How does an antibody grip a helical surface where exposed hydrophobic side chains sit among acidic ones? It has to cover the greasy part without stranding the carboxylates, which are costly to take out of water. That was the problem posed by this site on a YueH-like family protein from Staphylococcus. All structures and binding changes here were computed predictions, not observations.

Target sequence: MQIRHLPDDTRVYLHKDDQIHHYFVGIPDYNWSLELTTHVDTCEMKEEIIMHLFTIFDEQKCTQIATRVIEWIDEY

Starting Fv: VH: QITLKESGPTLVKPTQTLTLTCTFSGFDSSGSVWMLSWIRQPPGKALEWLASIFARNGKIYNPSLKSRLTVTKDTSKNQVVLTMTNMDPVDTATYYCARYSNMAFRYWGQGTLVTVSS VL: DIQMTQSPSSLSTSVGDRVTITCRASQDIDDRLAWYQQKPGKAPKLLIYDATTLQSGVASRFSGSGSGTDFTFTISSLQPEDVATYFCQQREGLPLTFGQGTKLEIK

Folding the sequences together gives this model.
Amino acid sequence: MQIRHLPDDTRVYLHKDDQIHHYFVGIPDYNWSLELTTHVDTCEMKEEIIMHLFTIFDEQKCTQIATRVIEWIDEY
Amino acid sequence: QITLKESGPTLVKPTQTLTLTCTFSGFDSSGSVWMLSWIRQPPGKALEWLASIFARNGKIYNPSLKSRLTVTKDTSKNQVVLTMTNMDPVDTATYYCARYSNMAFRYWGQGTLVTVSS
Amino acid sequence: DIQMTQSPSSLSTSVGDRVTITCRASQDIDDRLAWYQQKPGKAPKLLIYDATTLQSGVASRFSGSGSGTDFTFTISSLQPEDVATYFCQQREGLPLTFGQGTKLEIK
Repeated sequence: MQIRHLPDDTRVYLHKDDQIHHYFVGIPDYNWSLELTTHVDTCEMKEEIIMHLFTIFDEQKCTQIATRVIEWIDEY
Repeated sequence: QITLKESGPTLVKPTQTLTLTCTFSGFDSSGSVWMLSWIRQPPGKALEWLASIFARNGKIYNPSLKSRLTVTKDTSKNQVVLTMTNMDPVDTATYYCARYSNMAFRYWGQGTLVTVSS
Repeated sequence: DIQMTQSPSSLSTSVGDRVTITCRASQDIDDRLAWYQQKPGKAPKLLIYDATTLQSGVASRFSGSGSGTDFTFTISSLQPEDVATYFCQQREGLPLTFGQGTKLEIK
């Protein structure tokens, strides 16, 4: 389990579960979480994140969050 | 500069499958979120969101119609295709292709009227 | 599903009059509401998003207010070209849903 921060200091929980081939992403301040399969490329993961944020945030914010999460996944 | 145009049959019979094509043009800067949607409006009634497709082929459907709907895209032709099975006279409506960006449906095609009757 | 209920369903008034249309959401949608204008035989046109923000190129006589469940759309001085149906749309949740519309006519 890793704890990361968005630029506005929003806490993001990131966990890779190698046994079930998933990433878990949790953002308690947004009451939001998402499980992402590792069997797809990071561009598909990014779109999956955006698909679950676009009614909450504008286009710029959705892209910012998704890009940060993908960067952290690439660093994992 | 973004344009959307719906095409397809204007008359279908009950039980038939409707196939509509949205041809789009224009461009976004790299990294923009785009979502292209099908929305219908029965004569004199509210607009109803049907389905949306994202740049990397992610899809969301109106749950009330999900079993009847399929949305696909052909990026080589700049087209998004809606398929709706088992058409009924209550499905008579103007069908719109619309693009959602920055919190609203900002770009709309002219719409195409589809009449379902025997 | 989040239901959007507009009032009135139709309205007939005079050029220069103030027009008020309301939209009520079945649950709190914060400010996640847009207003559209649709002229006969035409596609909808975005007027207002996020409840109060005027879309670029839209006349200043149009305005929106409200948050939570109760929203108001106003035309400060009705013009002949404003004859249309007006409706709201929520983005708080899926499915995205629209109000049934208010048909505006001139006496």

Numbering is sequential along each chain, and binder residues are marked heavy or light. At the start, heavy M35, F54, I60 and Y100 surrounded target F54, while the backbone of heavy residues 55 to 58 hydrogen-bonded to target E47. Each candidate was built on the best design so far, the incumbent, and compared with it.

The heavy R56L/M103L variant, modelled with the target, was seemingly a stronger binder and became the incumbent. In CDR-H2, heavy L56 kept arginine's packing on target C43 and E47 and its backbone hydrogen bond. In CDR-H3, heavy L103 lay against target F57 and D58 as methionine had, while neighbouring heavy N102 gained a hydrogen bond to the target E59 backbone. Neither mutation could be credited separately.

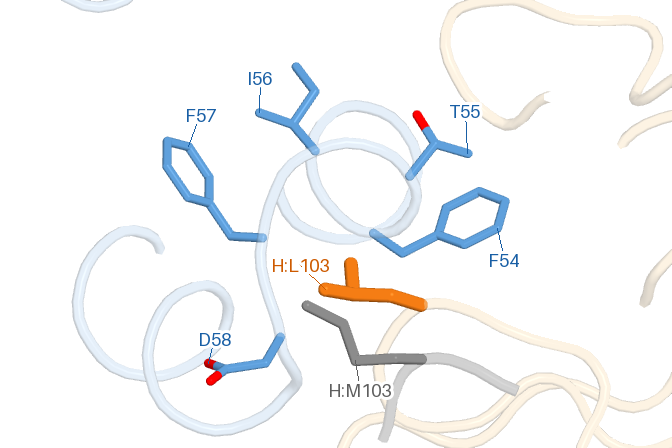
Heavy M103L beside target F57 and D58, with the old side chain gray, the new one orange and target residues blue. Here and below, any dashes link polar atoms that lie close in one sampled model; the text follows the consensus of the predictions, so the two can differ.

The predicted effect of heavy K59F/light R91F on binding was unfavorable. Heavy position 59 only grazed target M51 either way. In CDR-L3, phenylalanine lost arginine's hydrogen bond to the target T55 backbone and most of its packing there. That was a plausible cost, although heavy Y100 gained a bond to the target F54 backbone.

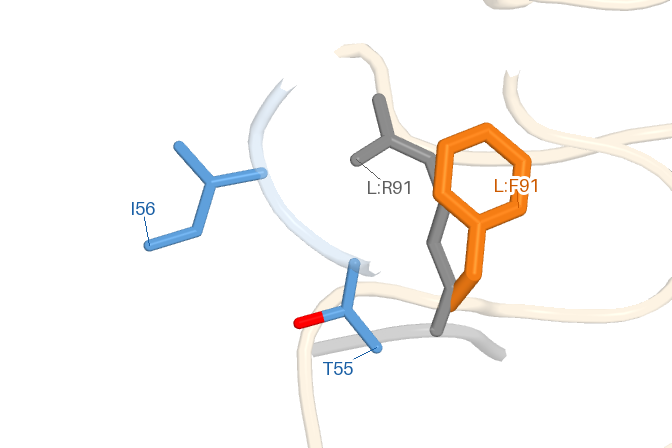
Light R91F near target T55 and I56.

For heavy Y100A/L103M, the interface was predicted to bind far worse, and no reliable pose emerged. Heavy Y100 in CDR-H3 had packed on target F54. Since methionine at 103 merely restored the starting residue, removing the aromatic ring was the likelier cause.

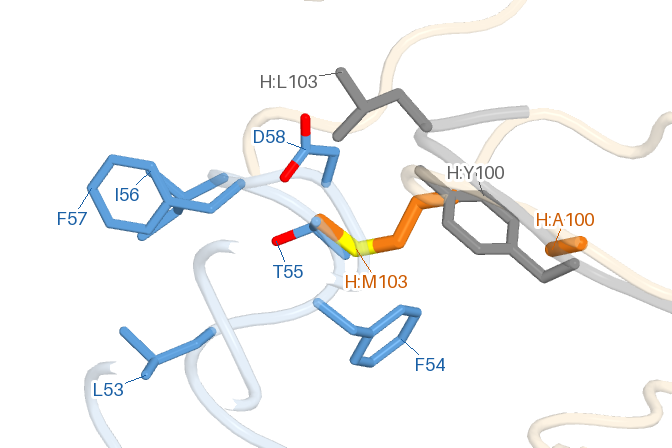
Heavy Y100A/L103M overlaid on the incumbent's pose, near target F54, F57 and D58.

Heavy V33F, modelled in the complex, appeared to bind more strongly and was carried forward. In CDR-H1, valine had rested on target I50, whereas phenylalanine reached target E59 as well. The larger side chain probably covered more of the helical surface, since even glutamate offers methylene groups to pack against.

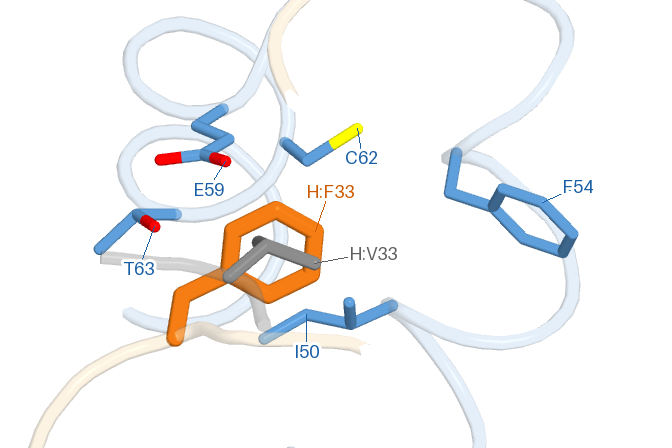
Heavy V33F among target I50, E59 and C62.

Heavy M35W/light R91F had a strongly unfavorable computed effect. Tryptophan in CDR-H1 still met target F54, but light F91 again lacked the bond to target T55. Light R32 gained packing on target I56, while heavy N102 lost its bond to target E59 and heavy L103 its packing on target D58. The bulky indole may have displaced CDR-H3.

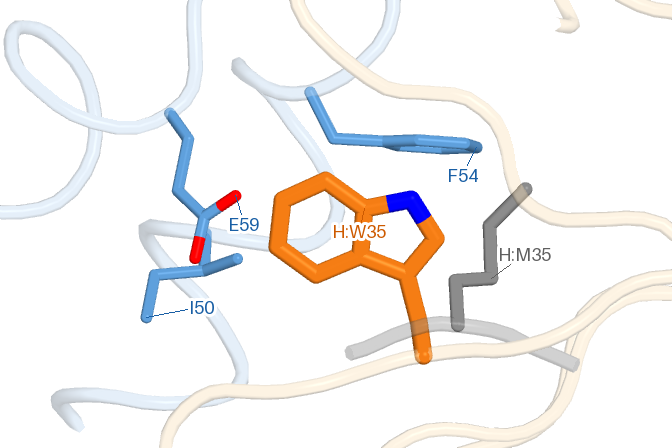
Heavy M35W near target I50, F54 and E59.

With heavy L56H/light R32H, the interface was expected to bind worse. Heavy H56 kept leucine's contacts and added a hydrogen bond to target E47. In CDR-L1, light R32 had skimmed target T55 and I56, and histidine skimmed only the former. These contacts did not explain the decline.

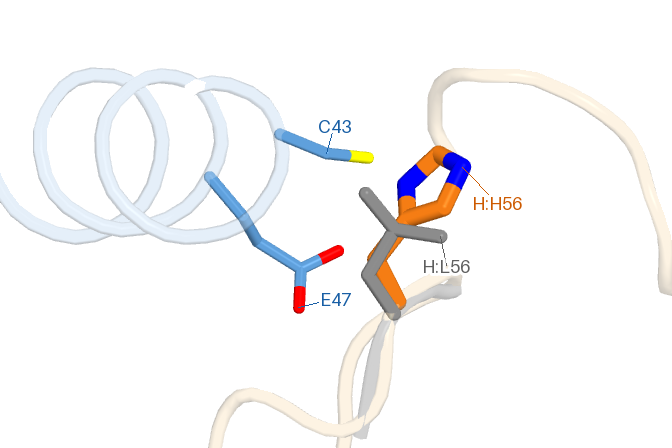
Heavy L56H beside target C43 and E47.

The modelled heavy L56Y/light L94I candidate seemed about equal as a binder, so the incumbent stayed. Tyrosine made the same contacts with target C43 and E47 as leucine, and light position 94 in CDR-L3 remained at the fringe of target F54. Light R32 settled onto target I56 without evident benefit.

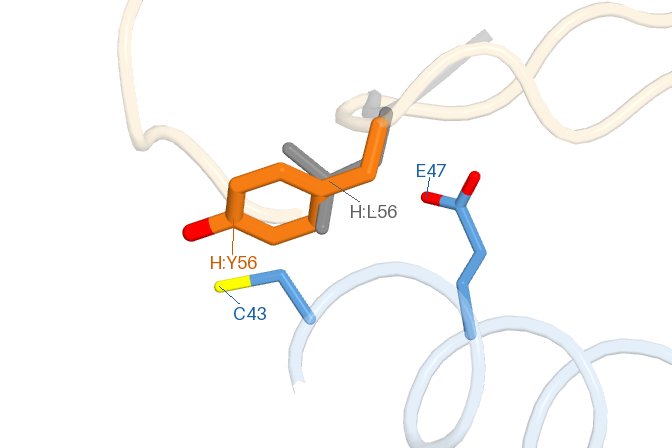
Heavy L56Y beside target C43 and E47.

The predicted effect of heavy F54Y was severely unfavorable. This CDR-H2 phenylalanine had nestled against target E47, M51 and F54, and with tyrosine the complex could not be placed reliably. The only difference was a hydroxyl, which suggested a snug spot with no room or hydrogen-bond partner for it.

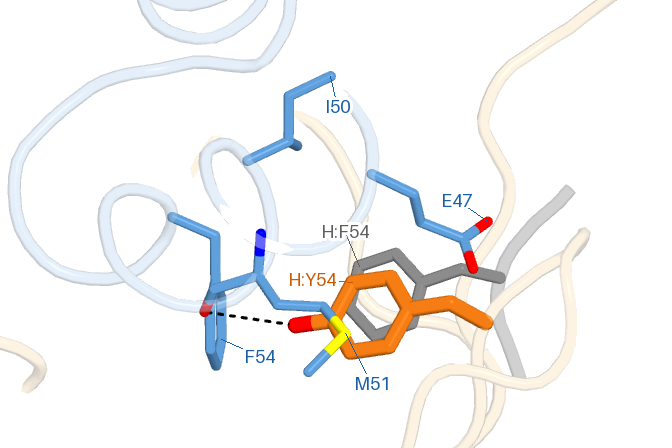
Heavy F54Y with target E47, I50, M51 and F54.

For heavy F54L/R99L, computed binding was far worse. Leucine at 54 retained target M51 but lost target E47 and F54, as though too small to replace the ring. Heavy L99 gave up arginine's faint touch on target E59, and heavy N102 lost its bond there. New contacts from heavy I60 to target M51, and from light R32 and R91 to target I56, did not compensate.

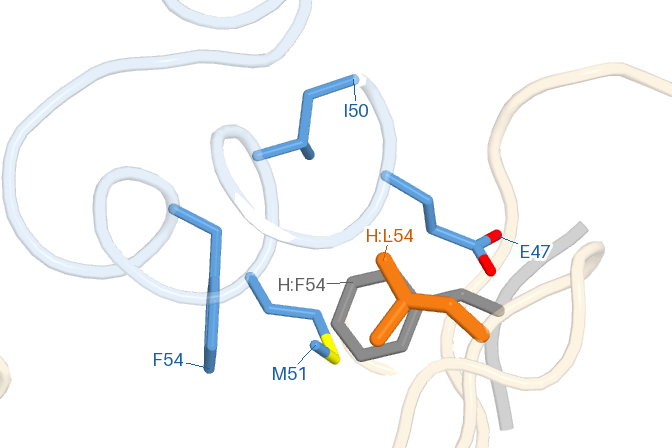
Heavy F54L with target E47, I50, M51 and F54.

Heavy F33V/light R91N was seemingly a weaker binder when modelled. Asparagine preserved the hydrogen bond to the target T55 backbone, while valine kept target I50 but no longer reached target E59. That agreed with the earlier preference for phenylalanine, though asparagine may have contributed.

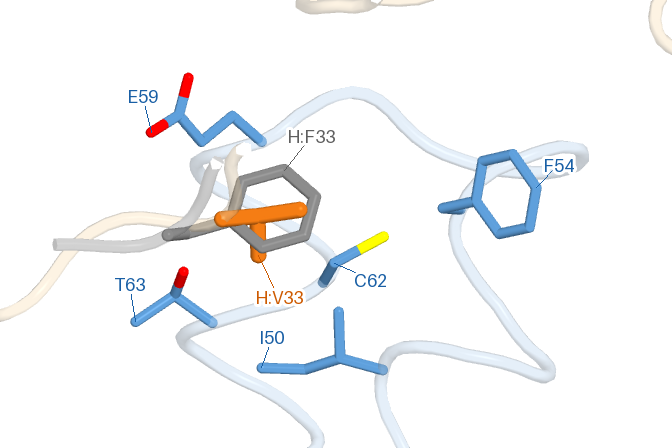
Heavy F33V among target I50, E59 and C62.

Heavy S29L/F33V had an unfavorable predicted effect. Heavy position 29 in CDR-H1 made no lasting target contact with either side chain, so suspicion again fell on valine's lost packing against target E59.

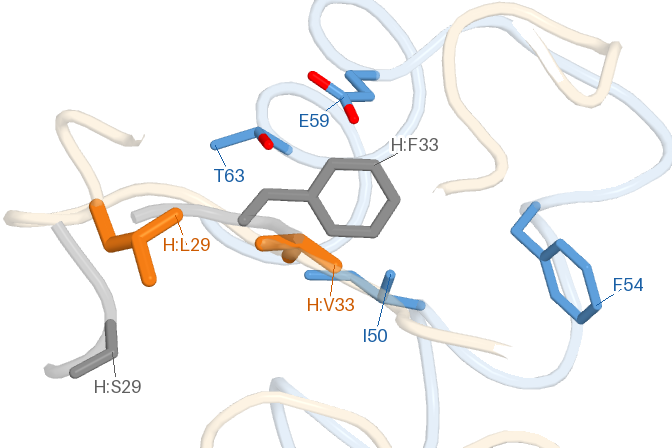
Heavy S29L/F33V with target I50, F54 and E59.

For heavy L56Y/Y100W, the interface was predicted to bind better, and this candidate became the incumbent. Heavy Y56 kept leucine's contacts. Heavy W100 packed on target F54 as tyrosine had, but also hydrogen-bonded to its backbone and reached target T55, which heavy L103 now met too. An indole offers both a broad face and an NH donor, which may have suited this spot, but neither mutation was tested alone.

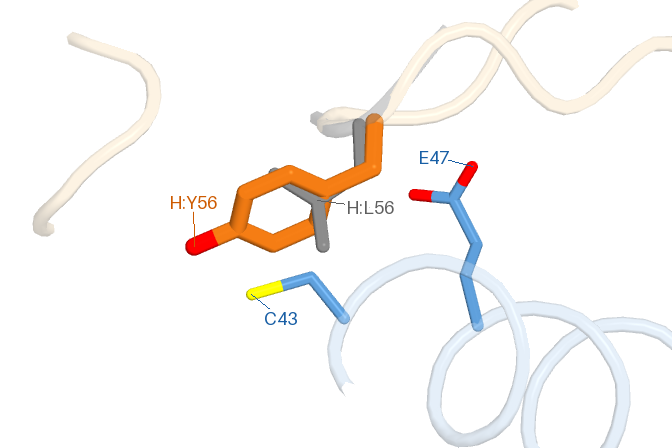
Heavy L56Y next to target C43 and E47.

The heavy F54V/W100S candidate looked far weaker in the model and had no dependable pose. Two rings that had lain against target F54 gave way to small side chains, presumably hollowing out the hydrophobic centre of the interface.

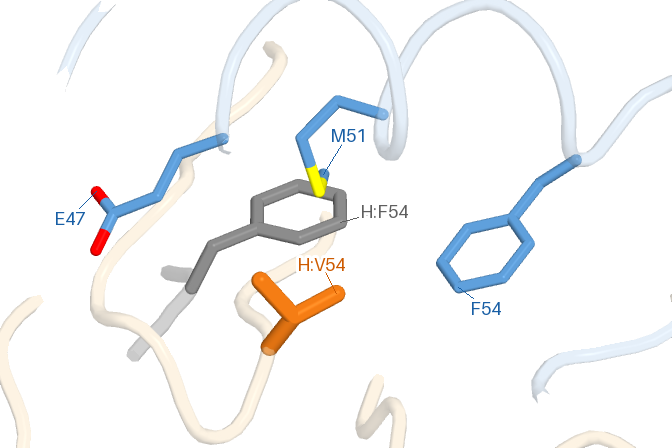
Heavy F54V with target E47, M51 and F54.

The computed effect of heavy F54W/N102Y was strongly unfavorable. Tryptophan kept target M51 and F54 but traded target E47 for I50. Heavy N102 had packed on target D58 and E59 and bonded to the latter's backbone, whereas tyrosine only brushed target D58. Heavy S101 also lost its hydrogen bond to target E59. Either enlargement could have spoiled the fit.

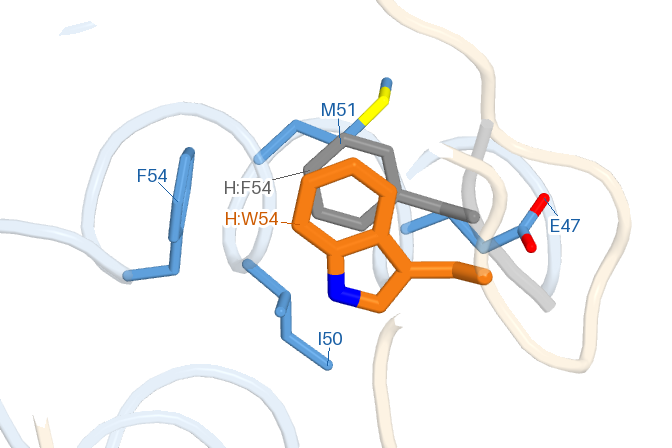
Heavy F54W with target E47, I50, M51 and F54.

With heavy G58K/L103Y, the interface was expected to bind far worse. Lysine kept the backbone bond to target E47, packed on it and formed a salt bridge with target E48. Tyrosine stayed on target F57 and D58 and bonded to the latter's backbone, but lost target T55. These mostly added contacts did not account for the drop. Perhaps the CDR-H2 turn needed glycine's backbone freedom, or the ring crowded CDR-H3.

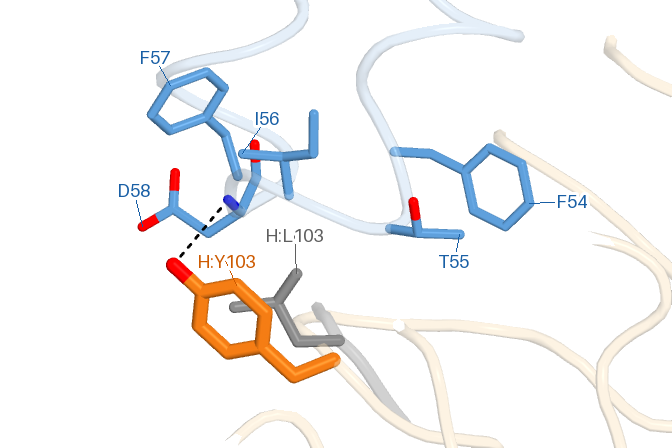
Heavy L103Y near target T55, F57 and D58.

Heavy S32E/M35I, modelled with the target, was seemingly a stronger binder and replaced the incumbent. In CDR-H1, serine had made no stable contact, whereas glutamate formed a salt bridge with target K46. Isoleucine kept methionine's packing on target F54. Heavy F33 gained target C62, heavy F54 gained target I50, and heavy Y56 hydrogen-bonded to target D41, although target E59 lost its bond from heavy S101 and its packing with heavy N102. Charge pairing, a better-seated core or both could have been responsible.

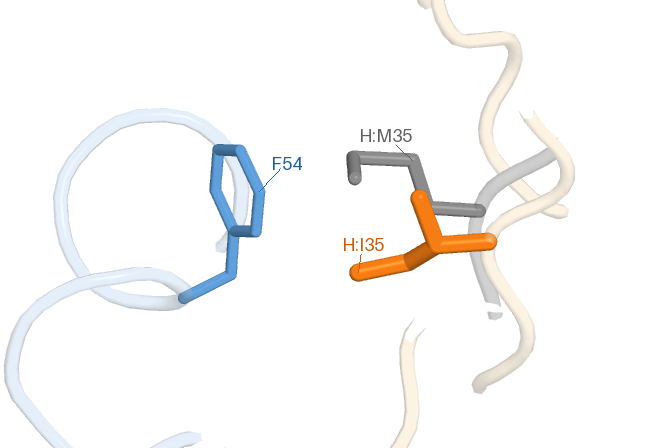
Heavy M35I beside target F54.

That candidate was the best overall and was predicted to bind far better than the start. It carried heavy S32E/V33F/M35I/R56Y/Y100W/M103L with an unchanged light chain.

Final Fv: VH: QITLKESGPTLVKPTQTLTLTCTFSGFDSSGEFWILSWIRQPPGKALEWLASIFAYNGKIYNPSLKSRLTVTKDTSKNQVVLTMTNMDPVDTATYYCARWSNLAFRYWGQGTLVTVSS VL: DIQMTQSPSSLSTSVGDRVTITCRASQDIDDRLAWYQQKPGKAPKLLIYDATTLQSGVASRFSGSGSGTDFTFTISSLQPEDVATYFCQQREGLPLTFGQGTKLEIK

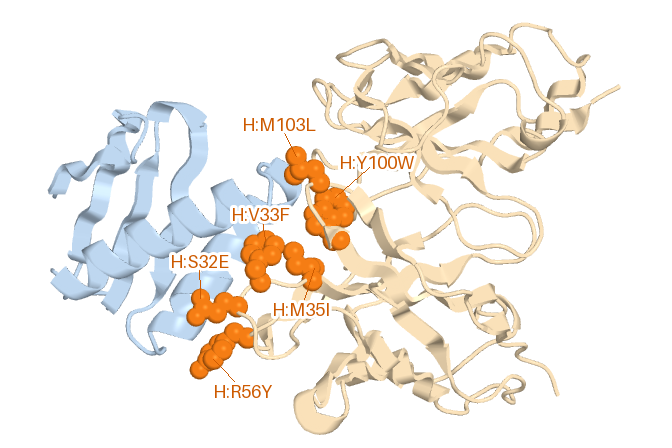
The final complex, with the target pale blue, the binder pale orange and side chains that differ from the start as orange spheres.

The predictions favored a closely fitted hydrophobic collar around target F54, with phenylalanine at heavy 54, a large aromatic at heavy 100 and isoleucines at heavy 35 and 60. Alongside it, they favored phenylalanine at heavy 33, spanning target I50 and E59, and leucine at heavy 103, lying along target T55 to D58. Heavy 56 accommodated leucine or tyrosine.

At the rim, the favored design paired the CDR-H2 backbone with target E47, heavy E32 with target K46, and heavy N102 and light R91 with the target backbone. The predictions argued most clearly against replacing heavy F54, even with tyrosine, and against shrinking heavy 33 or 100. On the weaker evidence of paired mutations, they also discouraged tryptophan at heavy 35, lysine at heavy 58, tyrosine at heavy 102 or 103, and phenylalanine at light 91.